# Side-chain changes in a minibinder modelled against nucleoside 2-deoxyribosyltransferase

Target, nucleoside 2-deoxyribosyltransferase: MKKILIGGSMKFRDTIKNTMKELENIGFEPLFPNIDYTEESRDVAETIEEKSKLVWDHLKAVEQADALYFIVPNGYMGTSCKIELGYALALKKPIYFSETTNDMGLDCYTEGFIKLEELHEWRSILCTS

Starting minibinder, 63 residues: RKLSRFQVERVGEAALAYMGAQGDTERVAETERLVAAITQALDQGDQEQARALFDELKRLMAQ

A model of the two together, with the target as the first chain:
């Protein structure tokens, strides 16, 4: 089963969760470590250490992925996503965006754009077997 | 890793829209030339040439 790491800001958590469900339904293994993480009950020092661990968990998931899919609503790509993008480039993983970032310095790294309503296109891009 | 017309068309569209909005007519013309050349290579089944030209397009976008 091919693994697709989803990148995206936690502010788009519901969109990410829906994308994961749809990718599972068409035969892929979506990855997004710590999708349910929240800061509600923690002090600042613990939160900083936990946020660092979240980033490292995502970087380890990049190593496991067969491809990356960055969900970038209205072109938004946050700092953590840019770090993950750089790591994926170093590992020579194929990278796809949900839409243009409106920044050719980022768009130049994508293999293509797959809209959120076009997730079936992943079957043409990656073989599941 | 086969390069598809779907991929090329989407990347080309984004580049042209951005460069056109910036008034960069020189890069628009070069992007149009590259997309046409990539499409021709794909029509001929020349995946190696299509990929080489697609990489050139991505380098142009990065400038």
């Amino acid at each position: 089963m091919k693994k697709i790491l989803i990148g995206g800001s936690m502010k788009f958590r519901d969109t990410i969760k829906n994308t994961m469900k749809e990718l599972e339904n068409i035969g892929f293994e979506p990855l997004f470590p710590n999708i349910d993480y929240t800061e509600e009950s923690r002090d600042v020092a613990e939160t900083i250490e936990e946020k660092s661990k979240l980033v490292w968990d995502h970087l380890k998931a990049v190593e496991q992925a067969d491809a990356l899919y960055f969900i970038v609503p209205n072109g938004y790509m946050g700092t953590s996503c840019k770090i993950e993008l750089g790591y994926a480039l170093a590992l020579k993983k194929p990278i796809y965006f949900s839409e243009t970032t409106n920044d050719m310095g980022l768009d130049c790294y994508t293999e293509g754009f797959i809209k959120l309503e076009e997730l079936h296109e992943w079957r043409s891009i990656l073989c599941t077997s | 890793r086969k390069l598809s017309r779907f991929q090329v068309e989407r990347v080309g569209e984004a580049a042209l829209a951005y460069m056109g909005a910036q008034g960069d007519t020189e890069r628009v013309a070069e992007t149009e030339r590259l997309v046409a050349a990539i499409t021709q290579a794909l029509d001929q089944g020349d995946q190696e040439q299509a990929r080489a030209l697609f990489d050139e397009l991505k380098r142009l976008m990065a400038q």

The site on the target combines the nonpolar side chains of Met104, Cys108 and Phe113 with accessible backbone along the loop from Thr110 to Phe113. Around them lie the acidic Asp107, Glu111, Glu118 and Glu121 and the basic Lys115. The binder meets this surface with its first and third helices.

All structures and effects on binding described here are computed, and none has been tested experimentally. Each candidate is made from, and compared with, the best design so far, called the current lead.

## The first helix, from target Met104 to Glu121

The first candidate has arginine in place of Tyr18 and phenylalanine in place of Met19, two first-helix residues that rest against target Met104. The binder bearing these mutations is predicted to stick to the target less well than the starting design, which remains the lead. Both new side chains still reach Met104, and Arg18 also meets target Asn102, but binder Arg10 no longer lies against target Phe113. This suggests an unhelpful shift of the helix, for which either mutation could be responsible.

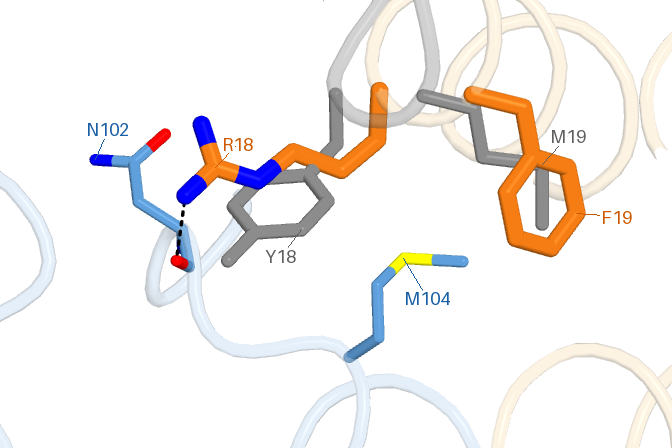
Arginine in place of Tyr18 and phenylalanine in place of Met19 near target Asn102 and Met104, with old side chains gray, new ones orange and target residues blue. Here and below, any dashes link polar atoms that lie close in one sampled model; the text goes by what most predictions agree on, which may be fewer bonds.

The next candidate has histidine in place of Tyr18, beside target Met104, and arginine in place of Glu26, a second-helix residue with no persistent target contact. When these mutations are made, predicted binding goes up, and the candidate becomes the current lead. His18 keeps the Met104 contact with a smaller, more polar ring, while Arg26 finds no stable partner. Exchanging an acid for a base may suit this acidic site at long range, but the contacts do not explain the gain.

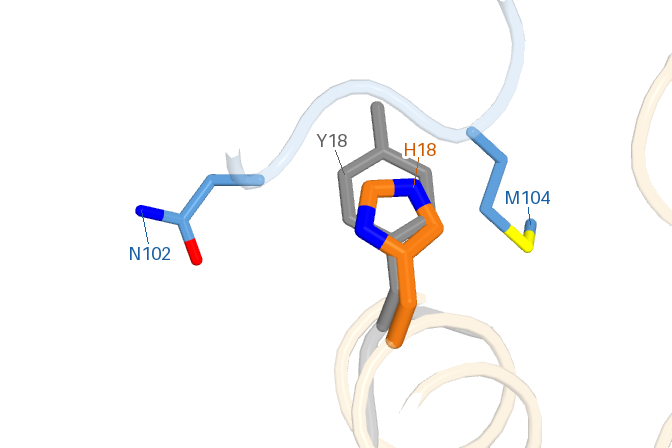
Histidine in place of Tyr18, with target Asn102 and Met104.

Lysine in place of Phe6 is then paired with glutamine in place of Arg10, both in the first helix. Phe6 touches target Glu121, while Arg10 lies against target Phe113, hydrogen-bonds to its backbone and forms a salt bridge with Glu118. Applied to the current lead, the pair is predicted to be detrimental to binding. Lys6 gains a salt bridge with Glu121, and both new residues touch target Trp122. Gln10 preserves the backbone bond but, being neutral, cannot keep the Glu118 bridge. That loss may outweigh the additions, especially as binder Val11, Phe54 and Met61 also give up contacts.

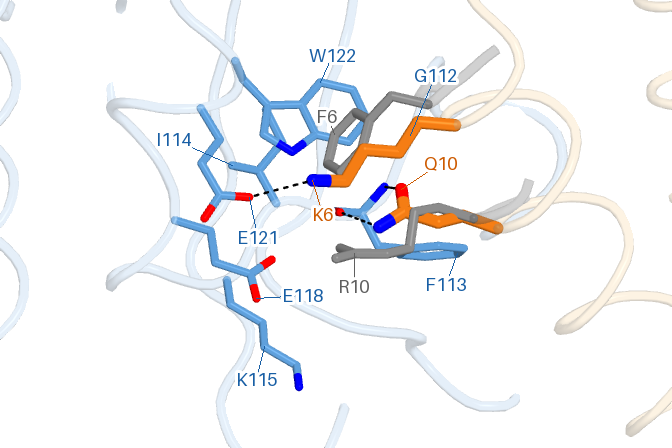
Lysine in place of Phe6 and glutamine in place of Arg10, with target Phe113, Glu118, Glu121 and Trp122.

Further along the helix, a candidate carries leucine in place of Ala15 and valine in place of Gln22, where the original residues only graze target Met104. In their presence, modelled binding appears greatly diminished, and the lead is unchanged. No reliable binding arrangement emerges, so the cause is uncertain. Leucine may crowd a space suited to alanine, and the branched valine is less favorable than glutamine in a helix.

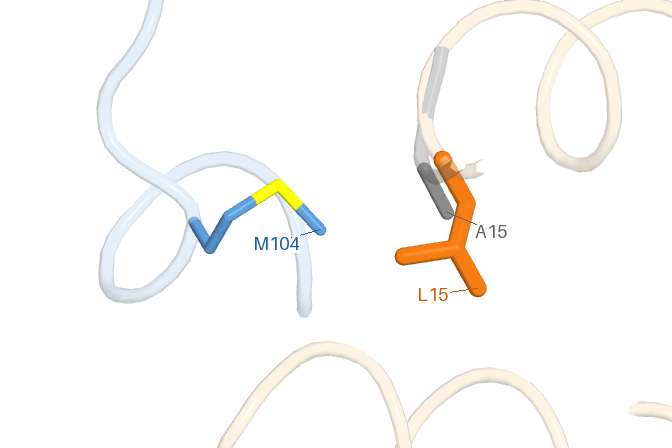
Leucine in place of Ala15, with target Met104.

## The amino terminus, first helix and acidic rim

The following candidate has glutamate in place of Arg1 and arginine in place of Phe6. Arg1, in the binder's opening loop, touches target Pro94 and forms a salt bridge with Glu111, while Phe6 contacts target Glu121. Judged against the current lead, this variant's predicted hold is looser, and it is set aside. Arg6 pairs with Glu121, whereas Glu1 keeps only the Pro94 contact. Placing a negative charge near Glu111 plausibly costs more than the new bridge returns.

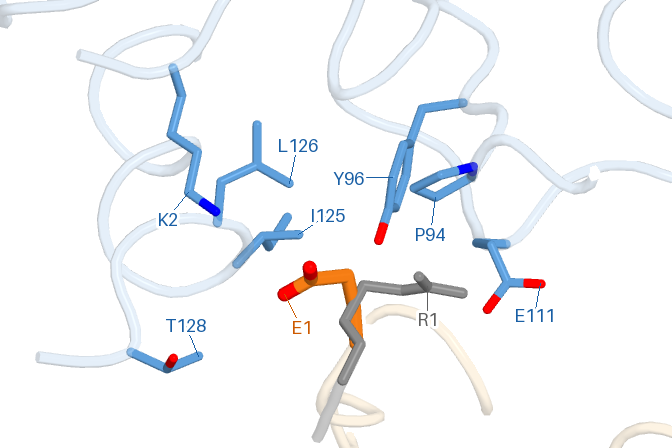
Glutamate in place of Arg1, with target Pro94, Glu111 and nearby residues.

Methionine in place of Arg10 comes next, with tyrosine in place of His18. In the lead, Arg10 engages target Phe113 and Glu118, and His18 sits against target Met104. The combination is a large predicted loss for binding and is not kept. The variant cannot be placed on the target with confidence. Because Tyr18 is compatible with the starting interface, suspicion falls mainly on methionine, which offers neither the charge nor the side-chain hydrogen-bond donors of arginine.

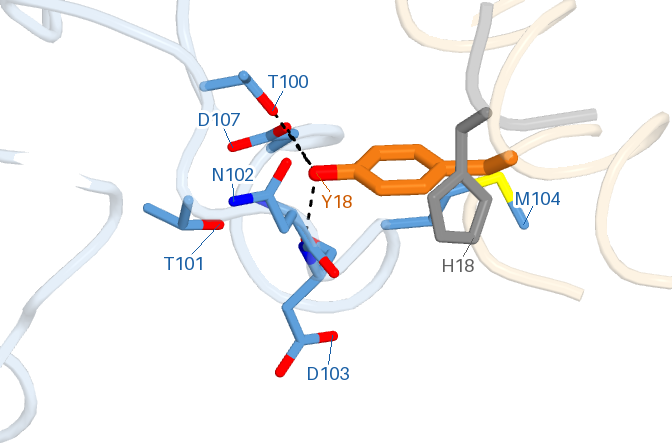
Tyrosine in place of His18, with target Asn102, Met104 and Asp107.

Another candidate combines lysine in place of Phe6, next to target Glu121, with arginine in place of Gly20, a first-helix position with no lasting target contact. The binder bearing both is predicted to stick better than the current lead and replaces it. Lys6 forms a salt bridge with Glu121 and lies against target Trp122, which binder Ser4 now also touches. Binder Gln7 meets target Gly112 and moves its hydrogen bond from the backbone of Glu111 to that of Phe113. Arg20 has no steady partner but may stabilize the helix and add favorable charge. The contrast with the earlier Lys6 candidate could reflect the retention of Arg10, the addition of Arg20, or both.

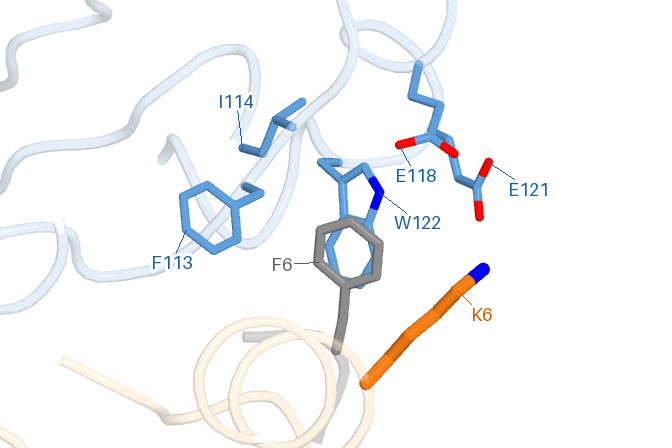
Lysine in place of Phe6, with target Glu118, Glu121 and Trp122.

## Contacts around the target's central loop

From this lead, a candidate takes isoleucine in place of His18, the neighbor of target Met104, and tyrosine in place of Lys58. In the third helix, Lys58 rests on target Cys108, hydrogen-bonds to the Thr110 backbone and forms a salt bridge with Glu111. When both mutations are made, computed binding goes down sharply, and neither is carried forward. The model yields no dependable complex. Tyrosine cannot reproduce the charge pairing of lysine, a likely cause, although isoleucine may contribute.

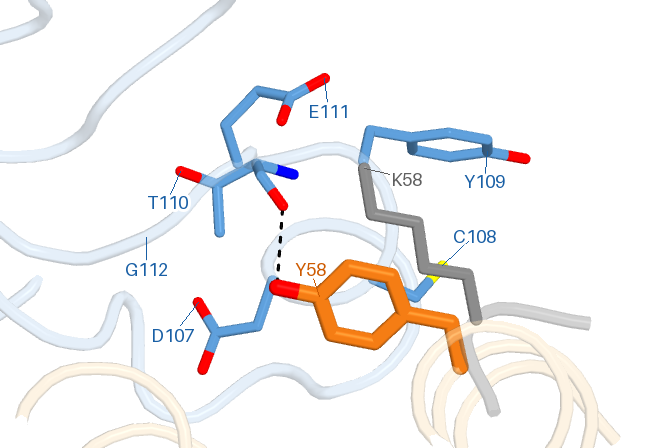
Tyrosine in place of Lys58, with target Cys108, Thr110 and Glu111.

The next mutations are methionine in place of Lys6, which contacts target Glu121 and Trp122, and histidine in place of Val11, which sits in the first helix against target Phe113. Applied to this binder, they are predicted to be strongly detrimental. His11 retains the Phe113 contact and adds a hydrogen bond to the target Thr110 backbone, but Met6 scarcely reaches Glu121. Binder Ser4 and Gln7 part from Trp122, and binder Ala14 from Phe113. The added hydrogen bond apparently cannot offset the lost salt bridge and packing.

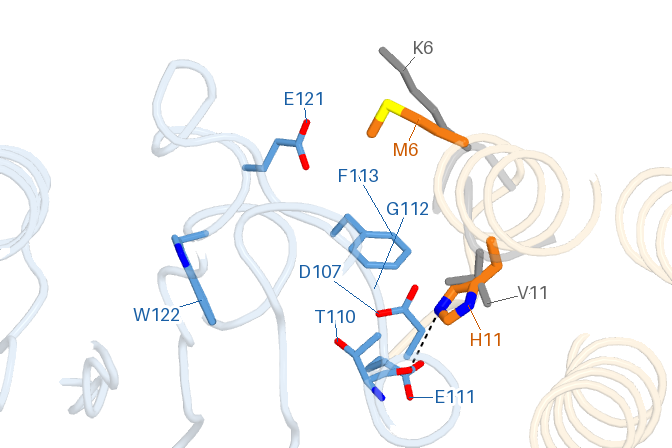
Methionine in place of Lys6 and histidine in place of Val11, with target Thr110, Phe113, Glu121 and Trp122.

Aspartate in place of Gln7 is tested with leucine in place of Phe54. Gln7 touches target Gly112 and Trp122 and bonds to the Phe113 backbone, while Phe54, in the third helix, leans on target Glu111. With these mutations present, predicted binding appears much diminished, and the lead stands. The new contacts cannot be assigned reliably. Aspartate is shorter than glutamine, lacks its amide donor and brings negative charge to an acidic surface, any of which could matter, as could removal of the Phe54 ring.

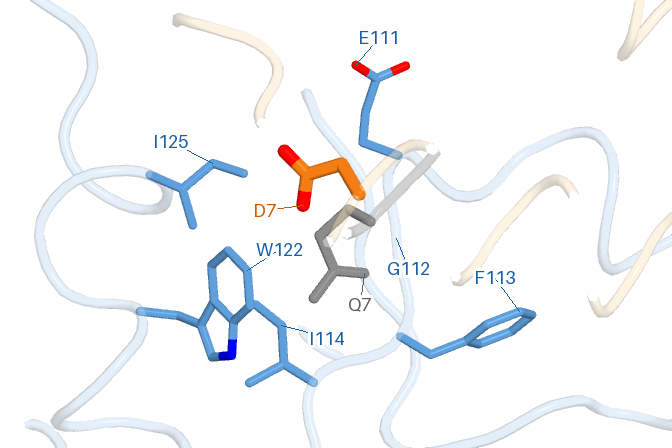
Aspartate in place of Gln7, overlaid on the earlier design's pose, with target Gly112, Phe113 and Trp122.

A candidate confined to the third helix has leucine in place of Lys58 and tryptophan in place of Ala62. Both original residues touch target Cys108, and Lys58 also engages target Thr110 and Glu111. Judged against the current lead, the variant's modelled hold is far looser. It has no well-defined placement. Leucine removes the polar interactions of lysine, and tryptophan may be too large for the space beside Cys108.

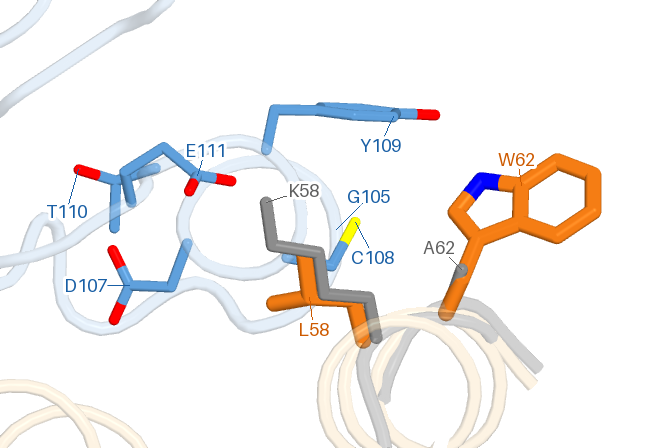
Leucine in place of Lys58 and tryptophan in place of Ala62, overlaid on the earlier design's pose, with target Cys108, Thr110 and Glu111.

Alanine in place of Val11 and arginine in place of His18 alter residues that contact target Phe113 and Met104, respectively. Together they are a large computed loss for binding and are dropped. The binder's position is uncertain, but alanine may leave a gap against Phe113. Arg18 has now appeared in two unfavorable pairs and may share the responsibility.

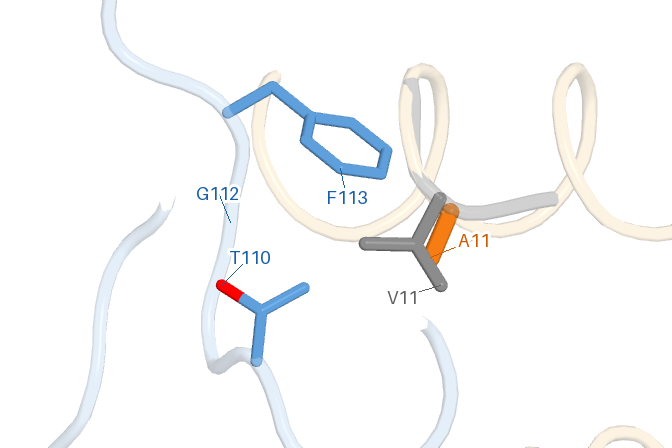
Alanine in place of Val11, overlaid on the earlier design's pose, with target Thr110, Gly112 and Phe113.

## The salt bridges to target Glu111

The next candidate has histidine in place of Arg1 and phenylalanine in place of Lys58. Both original residues form salt bridges with target Glu111. Arg1 also touches target Pro94 and Thr128, and Lys58 meets target Cys108 and Thr110. This binder is expected to stick far less well than the current lead. No trustworthy arrangement is found, perhaps because a mostly neutral histidine and a nonpolar ring are poor partners for a carboxylate.

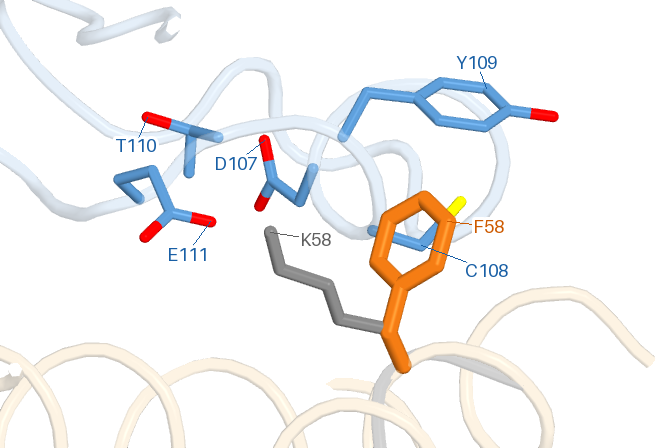
Phenylalanine in place of Lys58, overlaid on the earlier design's pose, with target Cys108, Thr110 and Glu111.

The same Glu111 partners are changed again, with asparagine in place of Arg1 and methionine in place of Lys58. When these mutations are made, predicted binding falls steeply, and the lead is retained. The binder is modelled in a different position, with Asn1 brushing target Thr79 and Ser80, and Met58 against target Leu85, Gly86, Leu89 and Tyr109. Methionine approximates the shape of lysine without its charge, so the move suggests that the salt bridges help to orient the binder.

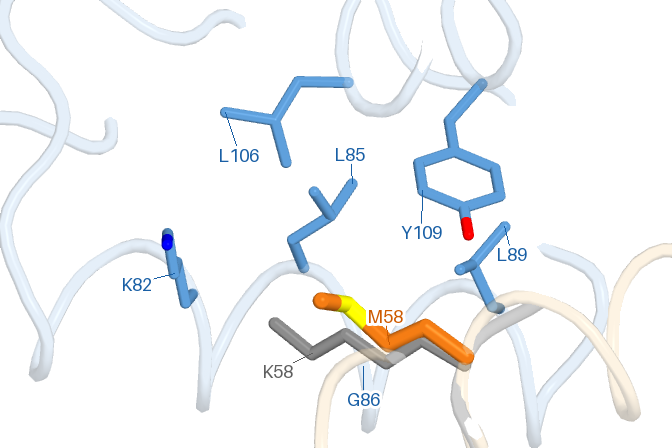
Methionine in place of Lys58, with the old binder overlaid on the new pose beside target Leu85, Gly86, Leu89 and Tyr109.

## Packing along target Met104, Glu111 and Phe113

Phenylalanine in place of Met19, which contacts target Met104, is combined with histidine in place of Phe54, which contacts target Glu111. Applied to the current lead, the pair is predicted to be highly detrimental. Phe19 makes no consistent target contact, and His54 only skims Glu111. Binder Lys6 and Gln7 find new polar partners in target Glu118 and Glu121, but they and Ser4 leave target Trp122. Here too, new polar contacts seem not to compensate for lost packing.

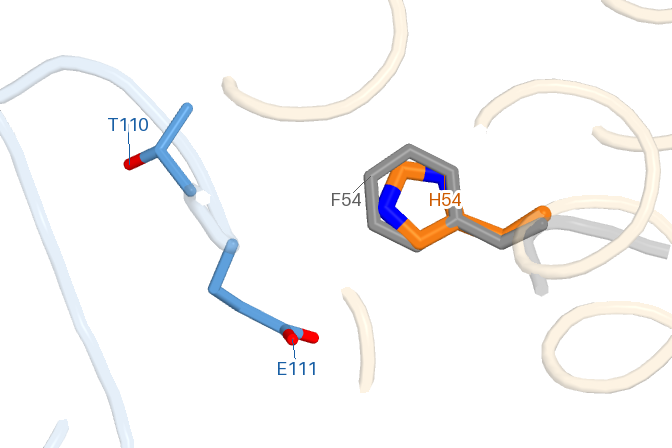
Histidine in place of Phe54, with target Thr110 and Glu111.

Another candidate has valine in place of Glu9, a first-helix residue without a regular target partner, and tyrosine in place of Met19, beside target Met104. In their presence, modelled binding appears enhanced, and the candidate becomes the current lead. Tyr19 lies against Met104, while Val9 makes no sustained contact. Aromatic rings often pair well with methionine, although both Phe19 candidates, each with a second mutation, fare poorly. Removing the charge of Glu9 may also ease repulsion from the site, so neither mutation can be credited alone.

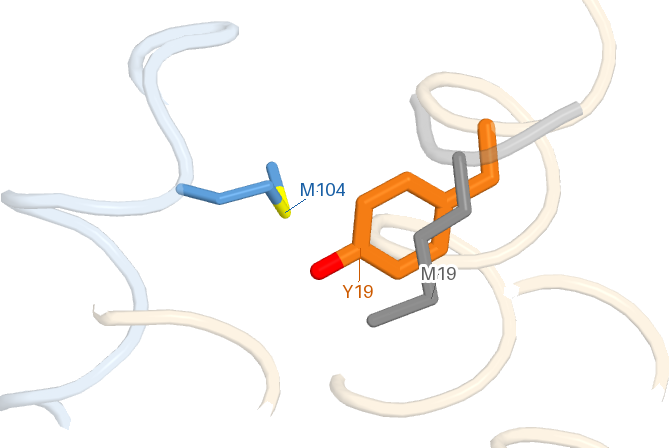
Tyrosine in place of Met19, with target Met104.

Isoleucine in place of Lys6 is then paired with glutamate in place of Val11. In the new lead, Lys6 rests on target Trp122 and Val11 on target Phe113. Judged against that lead, the variant's predicted hold is far looser, and it is not adopted. Its placement is unresolved. Glutamate would put a charge at a nonpolar contact, and both mutations make the binder less positive opposite an acidic surface.

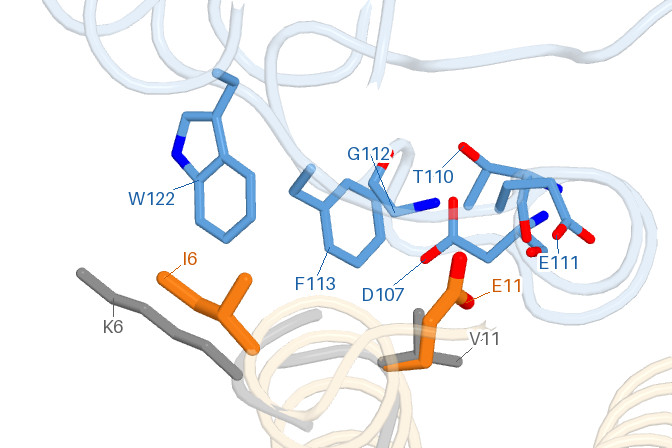
Isoleucine in place of Lys6 and glutamate in place of Val11, overlaid on the earlier design's pose, with target Glu111, Phe113 and Trp122.

## The interface as a whole

The best design carries Lys6, Val9, His18, Tyr19, Arg20 and Arg26. It is predicted to bind far better than the starting design, and its interface is modelled with confidence.

Final sequence: RKLSRKQVVRVGEAALAHYRAQGDTRRVAETERLVAAITQALDQGDQEQARALFDELKRLMAQ

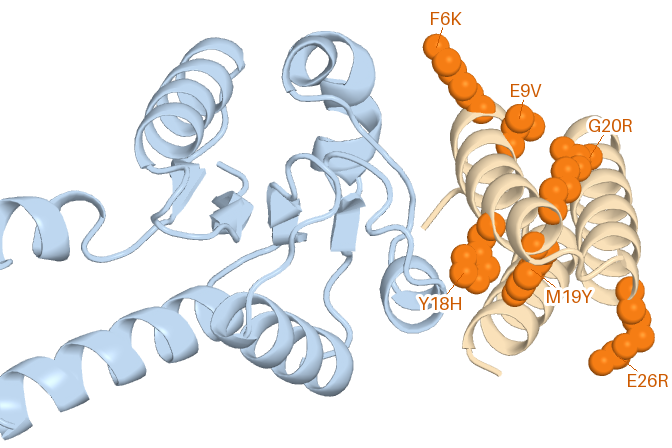
The final complex, with the target pale blue, the binder pale orange and side chains that differ from the start as orange spheres.

The predictions favor basic side chains opposite the target's glutamates, with binder Arg1, Arg51 and Lys58 at Glu111 and binder Arg10 at Glu118. They also favor polar residues able to hydrogen-bond to the target Phe113 backbone, as binder Gln7 and Arg10 do. Packing comes from the binder's compact, nonpolar Val11 and Ala14 against target Phe113, its His18 and Tyr19 rings against Met104, its Met61 and Ala62 against Cys108, and the long Lys6 side chain against Trp122. Every accepted pair also makes the binder more positive at a position outside the interface, although that effect is never isolated.

The predictions disfavor candidates that remove the charge at binder position 10 or 58, introduce an acid at 1, 7 or 11, enlarge Ala15 or Ala62, or replace Val11 or Phe54. Because the mutations come in pairs, these preferences remain inferences. Overall, the models favor a binder that complements the acidic rim while preserving close packing and backbone hydrogen bonds along the target's central loop.